Side-chain replacements in a minibinder against a Bacillaceae DNA-packaging protein

An arginine projects from a helix of the target, a DNA-packaging protein from Bacillaceae, within reach of both charged and nonpolar side chains of an 88-residue minibinder. The complexes described here are computer models, and every outcome is a prediction drawn from them rather than a measurement.

Target sequence: MLDLDRIKGHLRIPHNLEDTEIQDYLDFAKQDVIEAVFDSQDPNLDMPKLEEDKLYQRAVIMLTTYYYENRMAISEVSQHESPFSVTHAIQTLRAHRDRYLCD

Starting binder sequence: PPNLTEKERKKAIFIVRHQLHAAKRMFETMEELIAMVEEEIAEVEAAGDDEELLEELKAELANLRLMRKVFKAQEAYFARELEELLNM

The predicted pose of the binder on its target:
């Protein structure tokens, strides 16, 4: 499971001063990946199965890192689309989205 | 580039330093994810019973390697911009 402690370890952040902000970026990244992969008409998402999927975790790691490391540019300059590596992961997850649906 | 005031130059330096750091971190992230995928490929190859997964992992690996090159190029670009700003 990809949680705050794992993402802080990846970001190499040993202090707790930014925990709220980092958690927000992690939650935002998870939601963005889910919204990109699943349609609003997909009512029965198996969250535990999705959260254990290694490709999903890598997509969330990439997107969270992108948000955190680019937080200055995002807030002051034009918005960027998700990095191409995240787009590829999203497309692969979409191709297999039935694996993460109940029914 | 147009003539910059000292305030504009200092702001540009601050921004470009941040962009350079971010490019370095994304490059390092690609390297970490490449290592993870390479380990998974080795495991799937050893099991020898899921060719579809193996091909998907290899496609992911190729994309990660491409993005590693992209972030390395971004690092070089921002490093050059920073040097130009510092030498104004």

The arginine is target Arg58. In the starting model, the binder's first helix runs past it and along target Met62, Glu69 and Met72, while the second helix meets target Ser85, His88 and His96. Each trial makes one or two replacements in the parent sequence, meaning the best design so far, and is compared with that parent.

In trial 1, H21D ranks lower than the parent sequence. Binder His21, in the first helix, forms a hydrogen bond with target Glu69, whereas the aspartate variant cannot be placed reliably on the target. A carboxylate beside Glu69 would plausibly exchange that bond for repulsion. His21 stays.

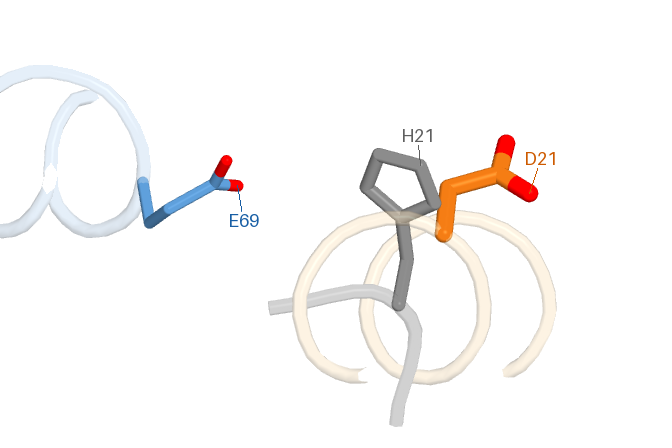
H21D near target Glu69, with the old side chain in gray, the new one in orange and target residues in blue. Dashes in these pictures mark polar contacts in a single prediction; the text follows the consensus of the predictions, so the two can differ.

Trial 2, E40S, also underperforms in silico and is set aside. Binder Glu40, farther along the first helix, rests against target Lys54 and forms a salt bridge with Arg58. With serine, the binding geometry becomes uncertain. Serine is short and uncharged, so it probably offers these basic residues neither reach nor electrostatic attraction.

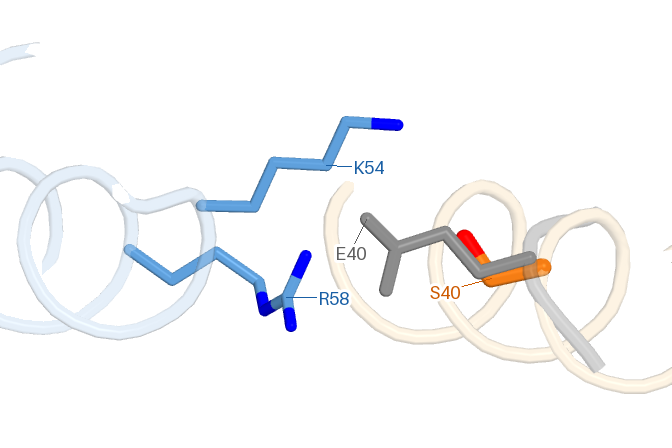
E40S with target Lys54 and Arg58, the variant superimposed on the earlier design's pose.

Trial 3 introduces L33F, which ranks far higher. Binder Leu33, in the first helix, lies against target Arg58, Ile61 and Met62, and phenylalanine meets the same residues. Since the partners are unchanged, the likely explanation is fit: a broad aromatic ring can cover more of the nonpolar surface formed by isoleucine, methionine and the arginine's hydrocarbon stem. The variant becomes the parent sequence.

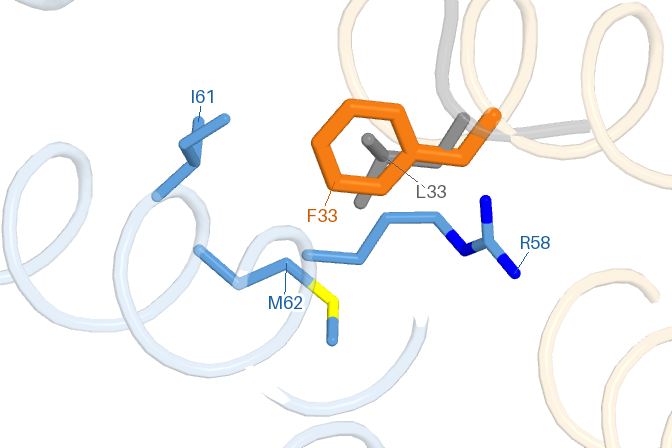
L33F beside target Arg58, Ile61 and Met62.

The pair M26I and E56R, in trial 4, is expected to hurt binding. In the first helix, binder position 26 keeps its contact with target Tyr66 but trades Thr65 for Met62, which binder Thr29 now also touches. In the second helix, binder Glu56 has a hydrogen bond and packing with target His96, plus a salt bridge to Arg99. Arginine gives these up, pairs with target Asp53 and brings its positive charge close to Arg99. That repulsion is a plausible cost, but the two effects cannot be separated. Neither replacement is kept.

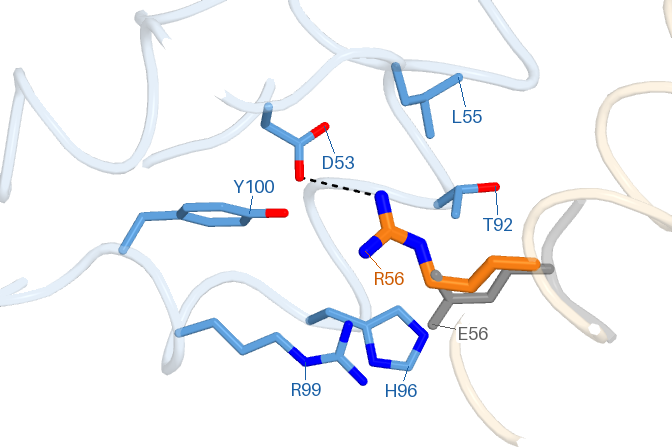
E56R among target Asp53, Leu55, Thr92, His96, Arg99 and Tyr100.

In trial 5, E40Q ranks far worse and is discarded. The parent's glutamate contacts target Lys54 and Arg58, but the glutamine variant has no dependable docked position. Glutamine nearly matches glutamate in size and can still form hydrogen bonds. Taken with the serine result, this suggests that the negative charge is what matters at binder position 40.

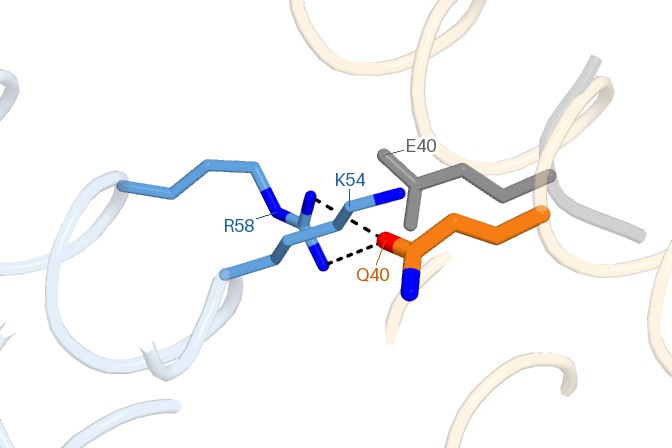
E40Q beside target Lys54 and Arg58.

Trial 6 combines M36Q and E56I, and the design outperforms the parent sequence in silico. Binder Met36, in the first helix, has no persistent target contact, while glutamine there forms a hydrogen bond with Arg58. Ile56 gives up the glutamate's polar interactions and lies against target His96 and Arg99. Nearby, binder Asp50 gains a salt bridge to Arg99 and Glu52 packs against it, so that arginine still has an acidic partner. Binder Glu60 adds packing with Arg58, and the salt bridge from binder Arg25 to target Glu69 disappears. Either replacement could account for the improvement, and both are carried forward.

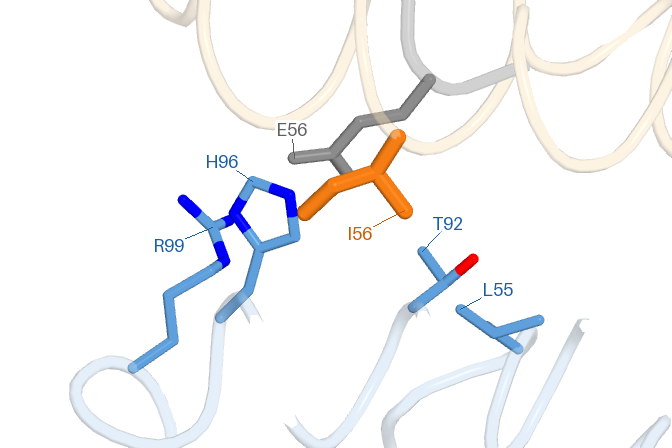
E56I among target Leu55, Thr92, His96 and Arg99.

With E40L and I56N in trial 7, the design ranks far lower. The model no longer settles on a trustworthy complex, so new contacts cannot be assigned. Leucine removes the charge facing target Lys54 and Arg58, and asparagine puts a small polar group where isoleucine lay against His96 and Arg99. The result agrees with the earlier losses at position 40, though it does not establish a separate cost for Asn56. The parent sequence stands.

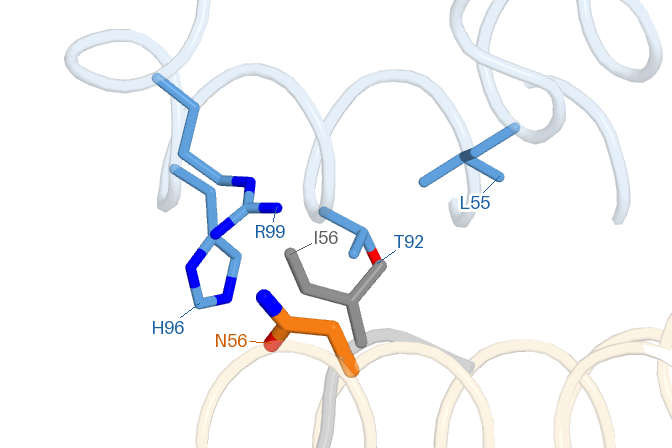
I56N with target Leu55, Thr92, His96 and Arg99, the variant superimposed on the earlier design's pose.

Trial 8, L64Y, ranks about level with the parent sequence. Binder Leu64, in the second helix, makes no lasting target contact, whereas tyrosine forms a hydrogen bond with Arg58 and lies against both Arg58 and Met62. Binder Met26 gains contact with target Met62, and binder Glu60 gains a hydrogen bond to His88 and packing with Ala89. However, Glu60 stops packing against Arg58, and binder Glu52 and Ile56 stop packing against Arg99. The gains and losses may cancel, and Leu64 is retained.

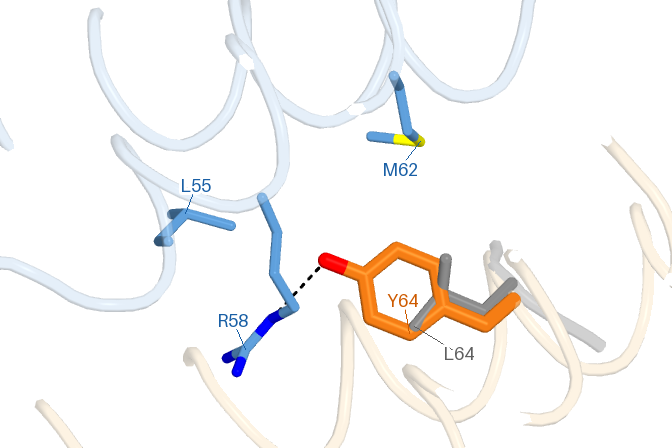
L64Y beside target Leu55, Arg58 and Met62.

In trial 9, V37D underperforms by a wide margin in silico. Binder Val37, in the first helix, sits against target Arg58, but aspartate only grazes it and forms no salt bridge. Binder Glu52 and Ile56 also lose their packing against Arg99. An acid near an arginine is thus not automatically favorable: this position appears to need nonpolar contact, and a poorly paired carboxylate is costly to remove from water. Val37 stays.

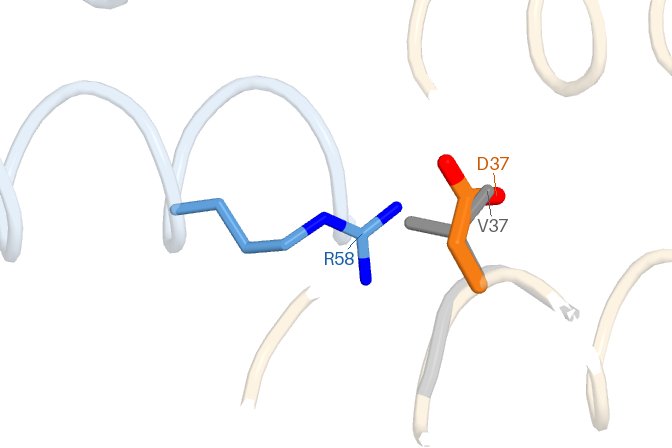
V37D beside target Arg58.

N63F, in trial 10, ranks worse and is not adopted. Binder Asn63, in the second helix, contacts target His88, and phenylalanine extends that contact to Phe84 and Ser85. At the same time, binder Glu52 and Ile56 lose their packing against Arg99. The larger ring may shift the helix, gaining surface locally at the expense of its fit farther along.

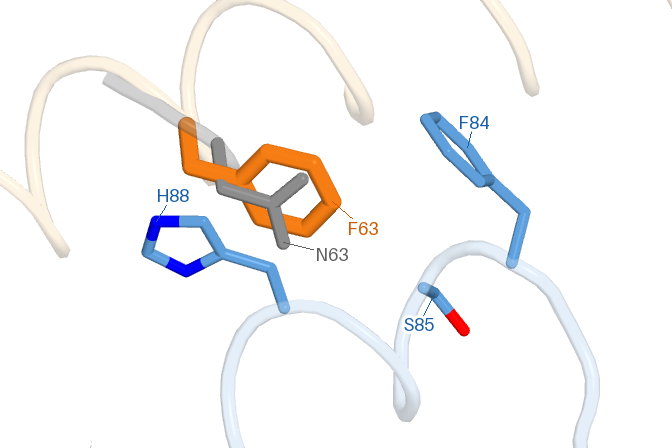
N63F beside target Phe84, Ser85 and His88.

Trial 11 makes the reversion F33L, which ranks lower. Leucine keeps contact with target Arg58 and Met62 but no longer reaches Ile61. The hydrogen bond from binder Gln36 to Arg58 is lost, as are the contacts of binder Asp50 and Glu52 with Arg99. Salt bridges appear from binder Arg25 to target Glu69 and from binder Glu32 to target Arg12, apparently without compensating. Phenylalanine is therefore favored over leucine in both backgrounds, and it remains.

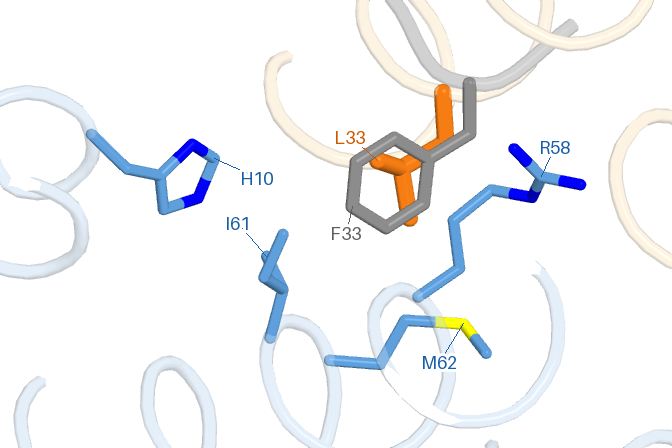
F33L among target His10, Arg58, Ile61 and Met62.

In trial 12, F33Q with Q36W is expected to hurt binding substantially. Binder Gln33 forms a hydrogen bond with the backbone of target Arg58 and touches Arg58 and Met62, but not Ile61. Trp36 covers target Lys54, Arg58 and Ile61 in place of the former hydrogen bond to Arg58. Binder Met26 and Phe71 pick up contacts with target Tyr66 and Ser85, respectively, while binder Asp50, Glu52 and Ile56 lose theirs with Arg99. An aromatic ring one turn away does not seem to substitute for Phe33, although either replacement could be responsible. Both are dropped.

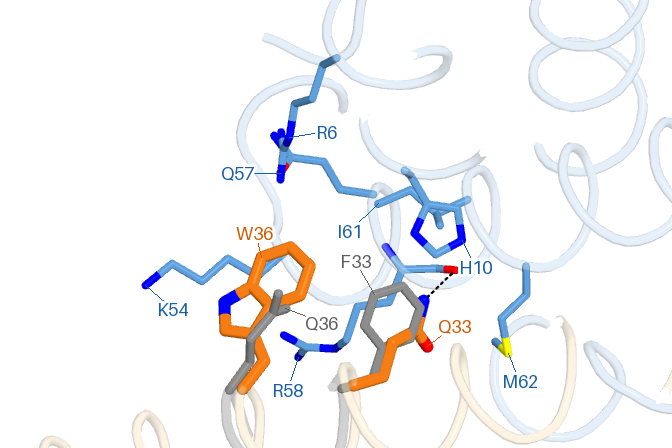
F33Q and Q36W among target Arg6, His10, Lys54, Gln57, Arg58, Ile61 and Met62.

Trial 13, R25Q, underperforms the parent sequence in silico. Binder Arg25, in the first helix, donates a hydrogen bond to the backbone of target His10 and lies against Arg12 and Glu69. Glutamine contacts target Leu11 and Glu69 but loses the backbone bond. Although it removes a positive charge close to Arg12, the arginine's reach and hydrogen bonding appear to be worth more. Arg25 is retained.

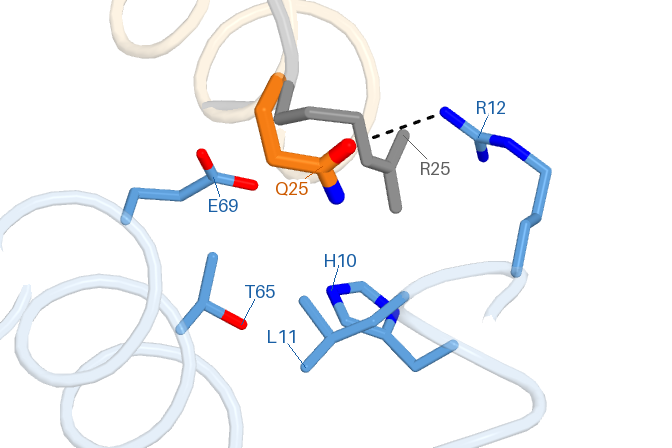
R25Q among target His10, Leu11, Arg12, Thr65 and Glu69.

Trial 14 introduces M67A, which is expected to help binding. Binder Met67, in the second helix, touches target Phe84 and Ser85. Alanine keeps only the Ser85 contact, and the neighboring binder Leu66 takes up packing against Phe84. A small, helix-favoring residue may let this segment settle more comfortably against the target. This variant becomes the parent sequence.

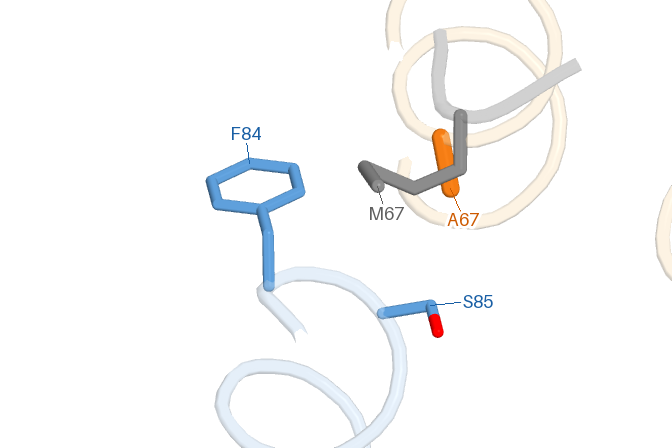
M67A beside target Phe84 and Ser85.

The combination of M26V and F33I in trial 15 ranks far worse and is rejected. In the parent sequence, binder Met26 lies against target Met62 and Thr65, and Phe33 against Arg58, Ile61 and Met62. The variant's placement is too uncertain to give contacts. Both new residues are smaller and beta-branched, which could leave gaps around Met62 and destabilize the binder helix, but their individual contributions are unknown.

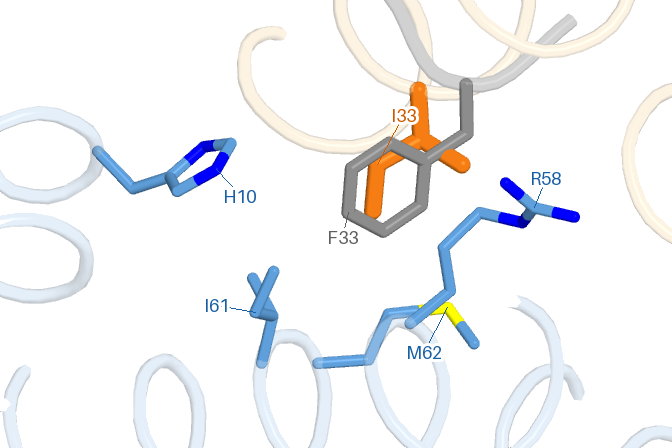
F33I among target His10, Arg58, Ile61 and Met62.

In trial 16, I15L with L64Y leaves the ranking essentially unchanged. Binder position 15, early in the first helix, switches its contact from target Glu76 to Ala73. Where Leu64 only brushes Met62, Tyr64 again packs against Arg58 and Met62 and forms a hydrogen bond with Arg58. Binder Glu32 and Glu60 gain hydrogen bonds to target His10 and His88, respectively, but Val37 and Glu60 lose their Arg58 contacts, including the Glu60 salt bridge. Binder Glu52 also approaches the like-charged target Asp98. Tyrosine seems to displace existing partners of Arg58, and neither replacement is kept.

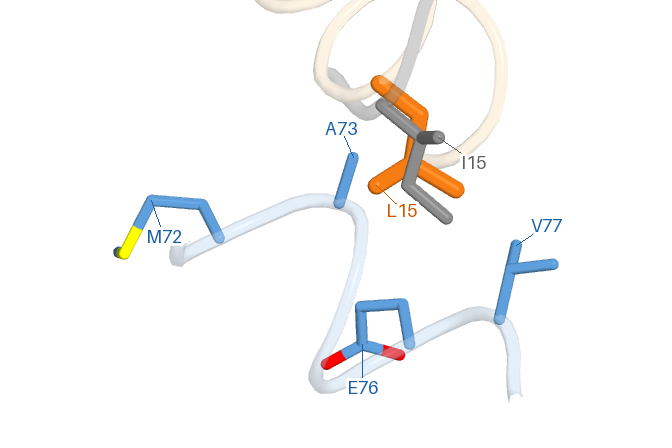
I15L among target Met72, Ala73, Glu76 and Val77.

Trial 17, E32Y, ranks lower, so the glutamate stays. Both side chains at this first-helix position make only marginal contact with target His10, and these local contacts do not explain the result. The hydrogen bond from binder Gln36 to target Arg58 disappears, which may point to an indirect effect.

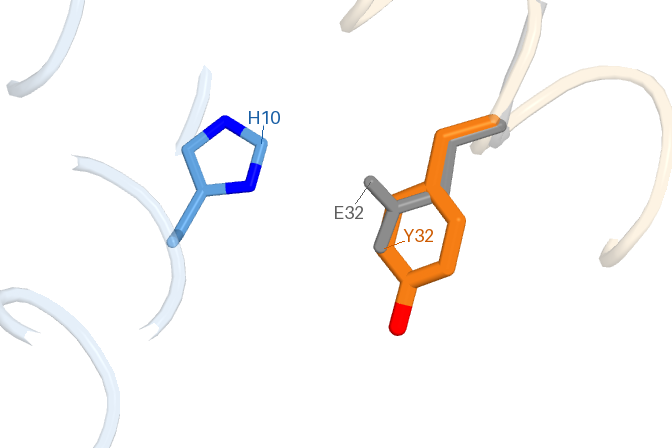
E32Y beside target His10.

The best design overall is the one from trial 14, carrying L33F, M36Q, E56I and M67A. It ranks far higher than the starting design, and its interface is modeled with confidence.

Final binder sequence: PPNLTEKERKKAIFIVRHQLHAAKRMFETMEEFIAQVEEEIAEVEAAGDDEELLEILKAELANLRLARKVFKAQEAYFARELEELLNM

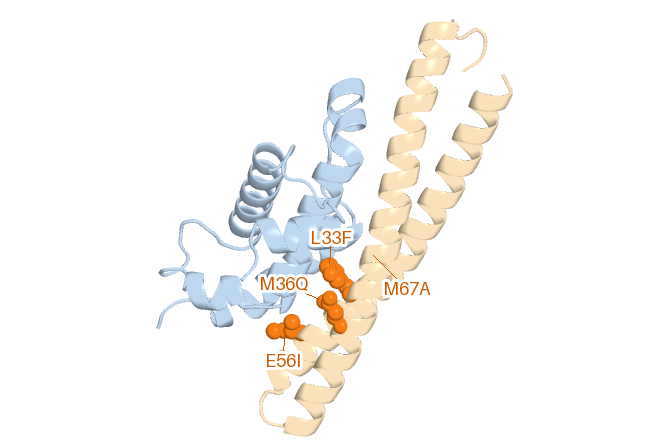
The final complex, with the target in pale blue, the binder in pale orange and side chains that differ from the start as orange spheres.

The predictions favor a binder that meets target Arg58 with both charge and nonpolar packing. The best-supported features are glutamate at binder position 40, facing Lys54 and Arg58, and phenylalanine at 33, covering Arg58, Ile61 and Met62. Nonpolar Val37 is preferred to aspartate, while Gln36 and Glu60 supply a hydrogen bond and a salt bridge to the same arginine. Toward target Glu69 and the His10 backbone, the models favor the hydrogen-bonding side chains of binder His21 and Arg25.

On the second helix, the predictions favor alanine at 67 and asparagine at 63 over larger residues near target Phe84, Ser85 and His88. Binder Ile56, with acidic Asp50 and Glu52 nearby, appears to suit target His96 and Arg99, though its benefit is seen only together with Gln36. Binder Met26 is likewise replaced only in paired trials, so its importance is less certain. The models argue against neutralizing position 40, removing the ring at 33, placing an acid at 21 or 37, or putting tyrosine at 32. Added contacts, such as those of Tyr64, bring no predicted advantage when existing ones are lost in exchange.